# Designing a minibinder for RecX

The target is regulatory protein RecX from Candidatus Gottesmanbacteria.

Target sequence: MEEEEYQKLKKYALKLLSFRPRTKKEISERLRQYCNKKNISLKIADQVINYLIEKSFINDEDFTKWWIDQRHSFRPKGISVIKKELLNKGVEREVIEKELSAYKENPKSEYDLALKLIEKKINVRMKLSTRDKRIKISNLLARRGFSWDIIYQVIDTFLKKSYNSKDRMN

Starting binder, the first baseline: QESEEESEREELERLKEELREMAEELLRELEEGRGGGNNEIRFIYKKILAVLEMIDELDPEEVKRFIKRLREAMRRFQ

Folding the sequences together gives this model.
């Protein structure tokens, strides 16, 4: 019966959301997979998705805010990688750009994250030439999605610290 | 058997009340603006609401495990 199938699918969706935040695309894909496996009409999946949106159990703006915080707090990433990850999760470009706008207005916080990452990963006294340190820093930060402007600023700061160490010049 | 079902019902009602208390605490934190609108707190609150929406179809052990995970997540804010 459609009512029984609807309640079953709604419970499945709510259970998924009880574990972690998910995007509309992510829930839709999981519900469609469940429906195909259980021979439930995809029309019922649409009904459950609409319910979840109406009750604010899924909201891609809220997901985007949460995702950005996670990527800054746990594993720092630059804007380029964060944007790519959110696009892959099905968040619309307009939503992504809206939530990243405050971050773009204050680039100092992205610089601070990148500098902390380099200070943790690369020792100023490491046995590498200045050129090799520059290459290592550039590659690490570029892989993490930091902008070229941020990369240059971090390199300048980091090598200034290395230059000012007591083993410099001699 | 009837005693088991009644005991399970009483346990579930107790767990519902615990979840409601947790939700009220989180809502107060969100309204006070502590932590500048903490997005993690908002999602923990939404998780509680999701469980409450389906709770009558869960067994008490599932709900206990969920509460344990929520309390662990809430400790990370403090």
């Amino acid at each position: 019966m459609e009512e029984e199938e609807y309640q079953k699918l709604k419970k499945y969706a709510l259970k998924l959301l009880s574990f972690r935040p998910r995007t509309k695309k992510e829930i839709s894909e999981r519900l469609r997979q469940y429906c195909n496996k259980k021979n439930i009409s995809l029309k019922i999946a649409d009904q459950v998705i609409n319910y979840l949106i109406e009750k604010s159990f899924i909201n891609d703006e809220d997901f985007t805010k949460w995702w950005i915080d996670q990527r800054h707090s746990f594993r720092p990433k630059g804007i380029s990688v964060i944007k790519k990850e959110l696009l892959n999760k099905g968040v619309e470009r307009e939503v992504i750009e809206k939530e990243l706008s405050a971050y773009k207005e204050n680039p100092k916080s992205e610089y601070d994250l990148a500098l902390k990452l380099i200070e943790k990963k690369i020792n100023v006294r490491m046995k590498l030439s200045t050129r090799d340190k520059r290459i290592k820093i550039s590659n690490l930060l570029a892989r993490r999605g930091f902008s070229w402007d941020i990369i240059y600023q971090v390199i300048d700061t980091f090598l200034k610290k290395s230059y000012n160490s007591k083993d410099r010049m001699n | 058997q009837e005693s088991e079902e009644e005991s399970e019902r009483e346990e579930l009602e107790r767990l519902k009340e615990e979840l409601r208390e947790m939700a009220e605490e989180l809502l107060r934190e969100l309204e006070e603006g502590r932590g500048g609108g903490n997005n993690e707190i908002r999602f923990i609150y939404k998780k509680i609401l999701a469980v409450l929406e389906m709770i009558d179809e869960l067994d008490p052990e599932e709900v206990k495990r969920f509460i344990k995970r929520l309390r662990e997540a809430m400790r990370r804010f403090q």

All structures here are models, and every effect on binding is computed from them, not measured.

## 1. What do E40D and F43Q do?

Binder E40 hydrogen-bonds to target W66, while binder F43 rests against target P21, D62, F63 and W66.

Result: The calculation strongly disfavors the variant, which has no reliable pose. Shortening the acid while removing the ring may loosen the hold on W66.

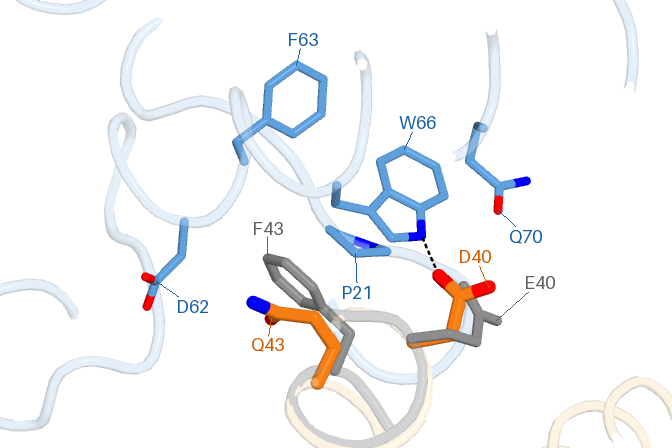
E40D and F43Q near target P21, D62, F63, W66 and Q70, with old side chains gray, new ones orange and target residues blue. Each close-up shows one of several predicted models, with close polar atoms joined by dashes; the text goes by what most predictions agree on, which may be fewer bonds.

## 2. How do L58I and F66M fare?

Binder L58 grazes target K11, and binder F66 lies against target S18.

Result: Predicted binding is about unchanged, so the baseline stays. I58 and M66 only brush those partners, and binder K47 loses its hydrogen bond to the target's F19 backbone. Both positions seem to tolerate another hydrophobic side chain.

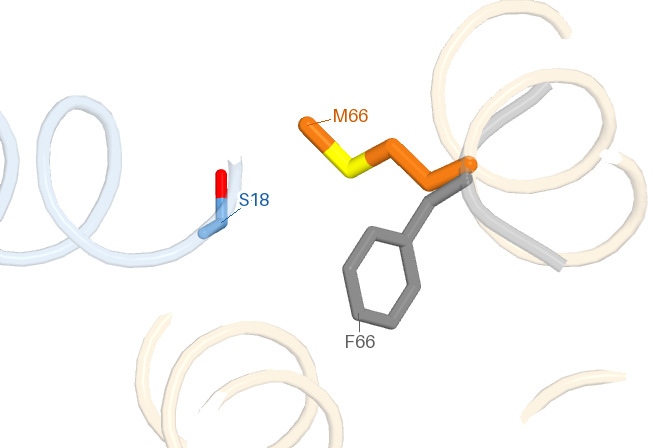
F66M beside target S18.

## 3. What follows from K46P and R69Y?

Binder K46 hydrogen-bonds to the target's S56 backbone and forms a salt bridge with D62. Binder R69 leans on target F19.

Result: This is a much poorer predicted binder, with no dependable placement. Proline cannot make lysine's bonds and may distort the second helix, though R69Y could also contribute.

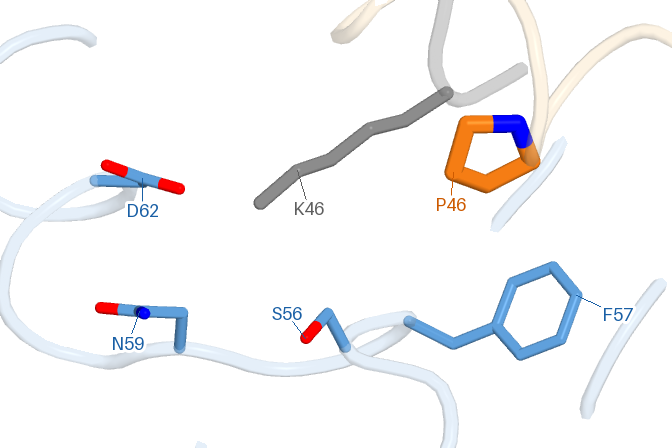
K46P near target S56, F57, N59 and D62.

## 4. What about K46Y with L49Y?

Binder K46 links to target S56 and D62, while binder L49 just reaches target F57.

Result: By the model, the variant is far less likely to bind, and its pose is uncertain. Losing the salt bridge may matter, as may crowding from the rings.

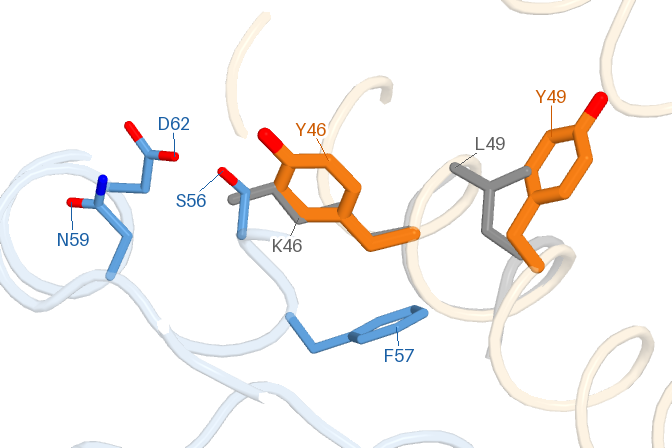
K46Y and L49Y, overlaid on the earlier design's pose, near target S56, F57, N59 and D62.

## 5. What do E21A and F66L change?

Binder E21, in the first helix, has no lasting target contact. Binder F66 meets target S18.

Result: The calculation favors the variant, which becomes the baseline. A21 stays off the interface, L66 lightly touches target S18 and F19, and binder K47 loses its bond to the F19 backbone. These contacts do not explain the gain.

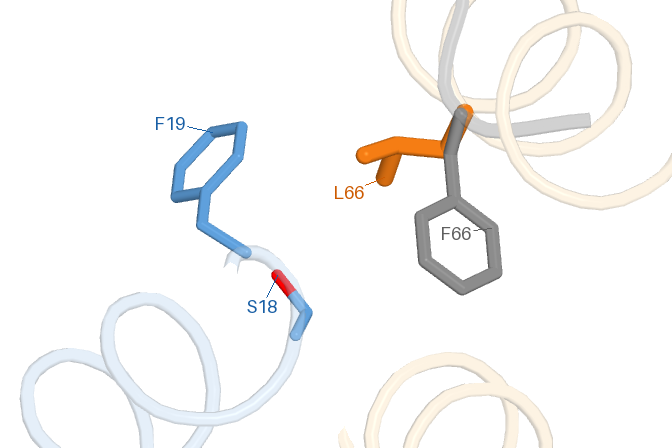
F66L beside target S18 and F19.

## 6. How do L26V and K47R compare?

Binder L26 makes no consistent target contact, while binder K47 lies along target S18 and R20.

Result: This is a much better predicted binder, and both swaps carry forward. R47 hydrogen-bonds to the target's S18 backbone and presses against S18 and F19. Binder A50 now meets S18, and binder L66 settles against F19. Arginine's broad, hydrogen-donating tip plausibly suits this helix end, although V26, still off the interface, may help indirectly.

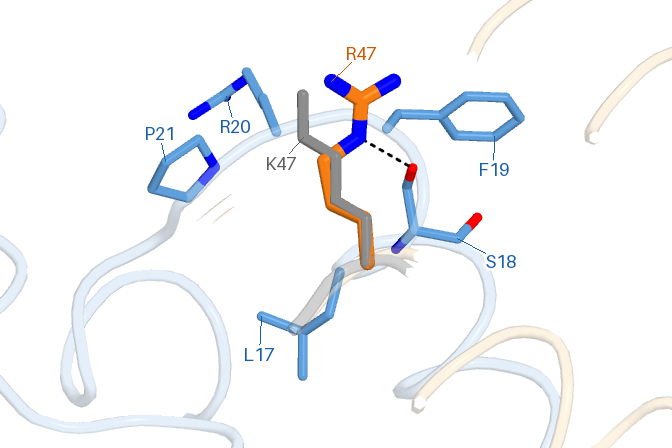
K47R near target L17, S18, F19, R20 and P21.

## 7. What happens with N39E and E57S?

Binder N39 contacts target K65 and hydrogen-bonds to D69. Binder E57 touches target K11 and bonds to it through its own backbone.

Result: The calculation rates the variant about level, and the baseline stands. E39 contacts target K65, W66 and D69 without the hydrogen bond. S57 keeps the backbone bond, which needs no particular side chain.

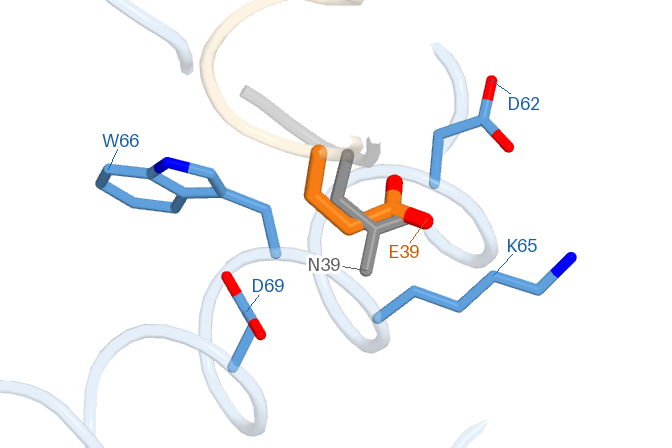
N39E near target D62, K65, W66 and D69.

## 8. What do F43G and R47D do?

Binder F43 covers target P21, D62, F63 and W66, while binder R47 engages target S18 and F19.

Result: Binding becomes far less likely by the model, which finds no convincing pose. Glycine offers no side chain to pack, and aspartate lacks arginine's reach and hydrogen donors.

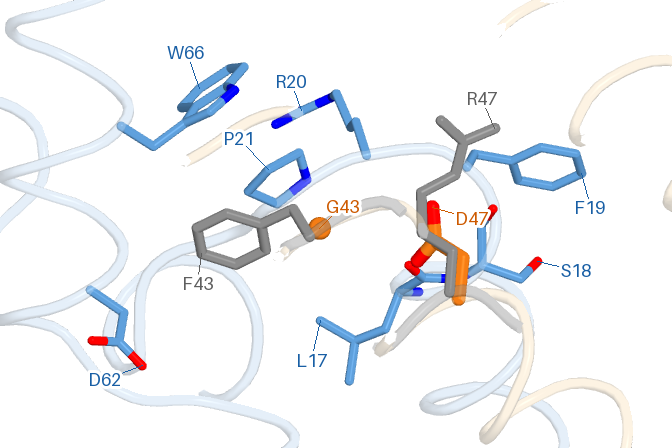
F43G and R47D, overlaid on the earlier design's pose, near target S18, F19, P21, D62 and W66.

## 9. How do N39P and R69F fare?

Binder N39 hydrogen-bonds to target D69, and binder R69 rests on target F19.

Result: The variant is heavily disfavored by the calculation. P39 touches target K65 and W66 without that bond, and F69 has no stable contact. Binder R65 takes over at F19, while binder R42 pairs with target D62 but nears the like-charged K65. Contacts with target Y51 and K11 also slip, suggesting a wider disturbance.

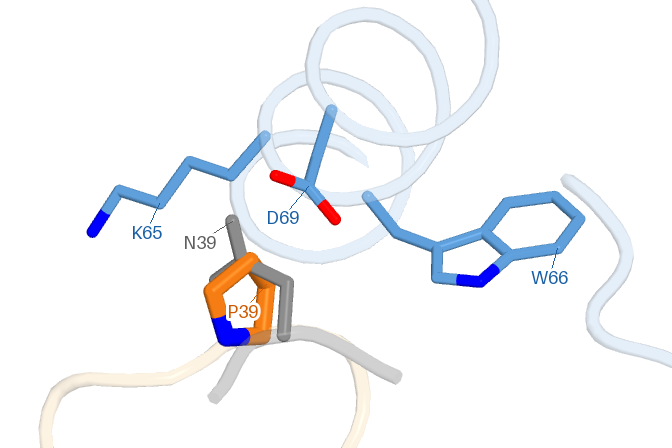
N39P near target K65, W66 and D69.

## 10. What comes of F43L and E53R?

Binder F43 sits against target P21, D62, F63 and W66. Binder E53 forms a salt bridge with target K10, touches L14 and hydrogen-bonds to Y51.

Result: The pair gives a far poorer predicted binder with no trustworthy pose. Arginine may repel K10, compounding the loss of the ring.

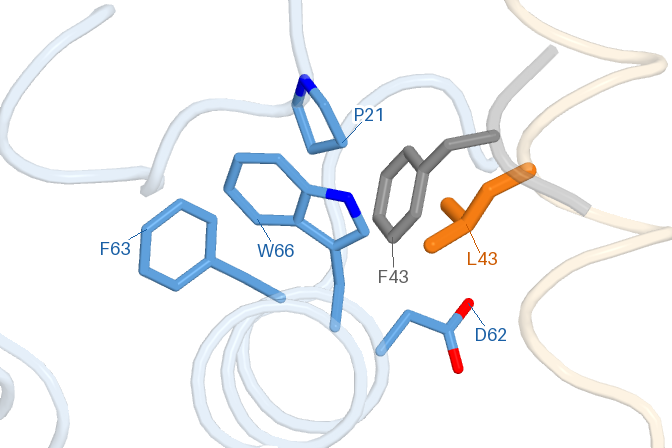
F43L near target P21, D62, F63 and W66.

## 11. What about G36Y with N39D?

Binder G36, in a loop, has no regular target contact. Binder N39 meets target K65 and bonds to D69.

Result: The calculation disfavors this variant. Y36 finds no partner, and D39 touches target K65 and W66 but lies near the like-charged D69. Since E39 is tolerated, charge alone is an incomplete explanation; aspartate's shortness or the loss of a flexible glycine may matter.

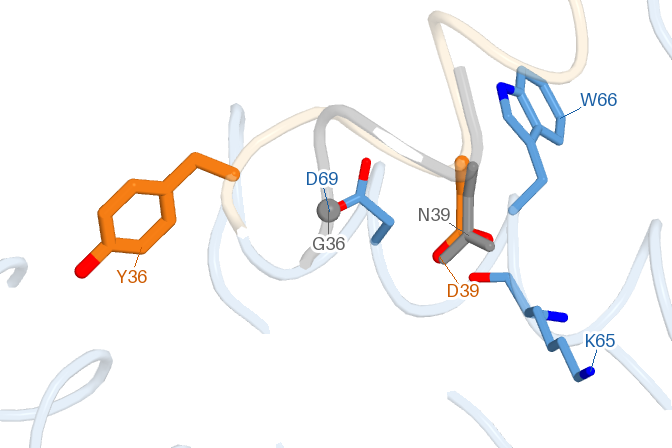
G36Y and N39D near target K65, W66 and D69.

## 12. What do V51N and R69V change?

Binder V51 skims target S18, and binder R69 contacts target F19.

Result: By the model, this variant is much less likely to bind, and its placement is unresolved. Asparagine may unsettle the binder's hydrophobic packing, while valine may fall short of F19.

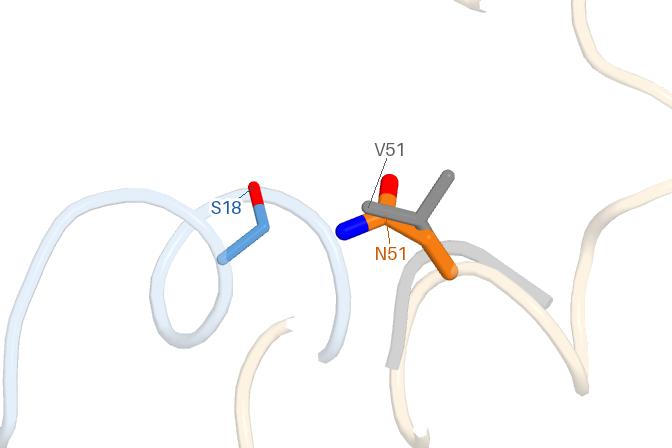
V51N beside target S18.

## 13. How do E40Q and K46Y compare?

Binder E40 hydrogen-bonds to target W66 and Q70, and binder K46 bonds to target S56 and D62.

Result: Predicted binding is much poorer. Q40 keeps the Q70 bond but merely touches W66. Y46 rests on S56 with neither of lysine's bonds, again suggesting that this position needs a positive charge.

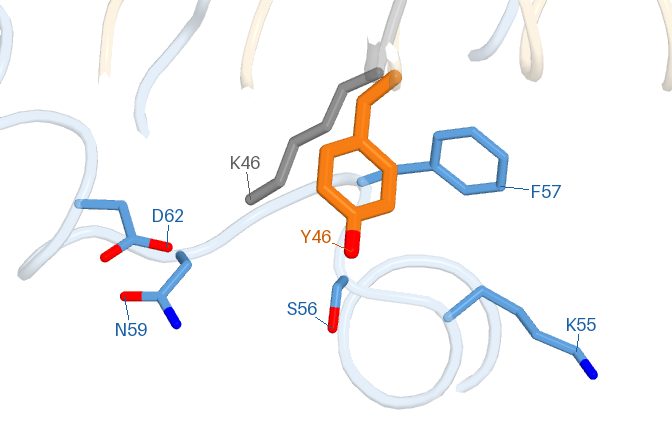
K46Y near target K55, S56, F57, N59 and D62.

## 14. What happens with F43L and E57A?

Binder F43 spans target P21, D62, F63 and W66, while binder E57 engages target K11.

Result: This is a poorer predicted binder. A57 preserves the K11 contacts, but L43 retains only P21 and W66. Binder N39 and E40 lose their hydrogen bonds to D69 and W66, and binder A50 leaves S18. New bonds from binder R42 to D62 and R47 to the F19 backbone apparently fail to compensate.

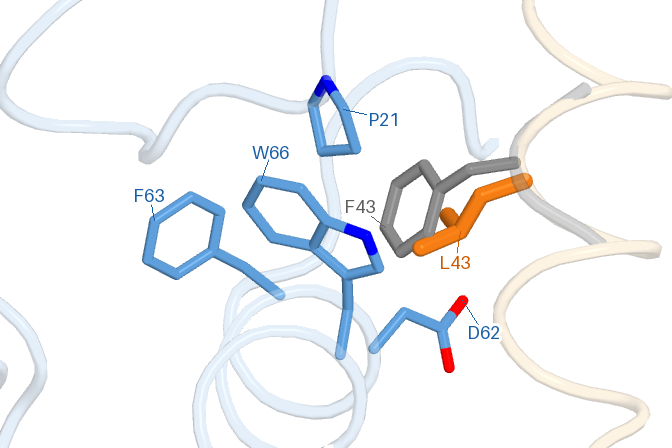
F43L near target P21, D62, F63 and W66.

## 15. What do F43Q and K46R do?

Binder F43 contacts target P21, D62, F63 and W66. Binder K46 bonds to the target's S56 backbone and pairs with D62.

Result: The calculation favors the variant, and it becomes the baseline. Q43 touches P21 and W66 and hydrogen-bonds to the D62 backbone, which leucine's side chain cannot do. R46 keeps lysine's bonds and adds contact with target F57, which binder L49 relinquishes. Either swap may drive the gain. Q43 also appears in variant 1, so its value may depend on its neighbors.

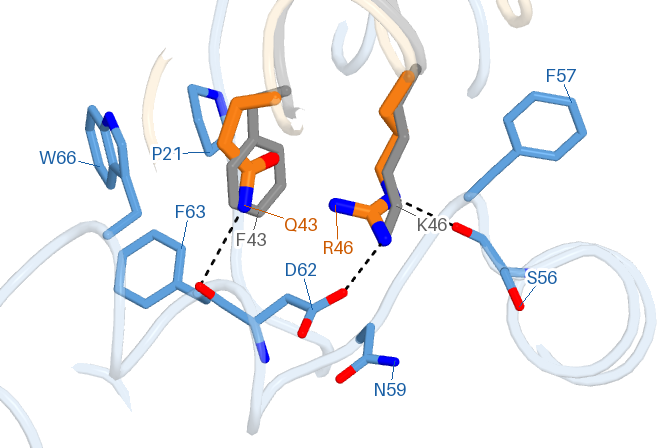
F43Q and K46R near target P21, S56, F57, D62, F63 and W66.

## What does this target want from a binder?

The best design carries E21A, L26V, F43Q, K46R, K47R and F66L. It is a far better predicted binder than the start, with a confidently modelled interface.

Final sequence: QESEEESEREELERLKEELRAMAEEVLRELEEGRGGGNNEIRQIYRRILAVLEMIDELDPEEVKRLIKRLREAMRRFQ

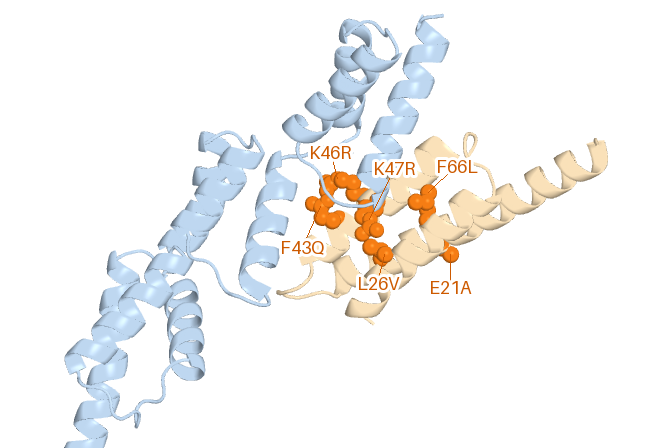
The final complex, with the target pale blue, the binder pale orange and changed side chains as orange spheres.

The predictions favor an interface carried by the binder's second helix. Position 46 suits a long positive side chain reaching target S56 and D62, and 47 suits arginine against S18 and F19. Position 43 needs to cover P21 and W66, with phenylalanine or, alongside R46, glutamine. Binder N39 and E40 supply hydrogen bonds to target D69 and W66.

Further along, binder A50 and M54 provide hydrophobic contact with target F57 and L14, while binder E53 and E62 pair with target K10 and K15. From the third helix, binder L66 and R69 rest on target F19. Position 57 appears flexible because its hydrogen bond uses the backbone.

The predictions argue against proline or tyrosine at 46, glycine or leucine at 43, charge reversal at 47 or 53, proline or aspartate at 39, and replacing E40, V51 or R69. Every swap comes paired with another, so each single-position preference remains an inference.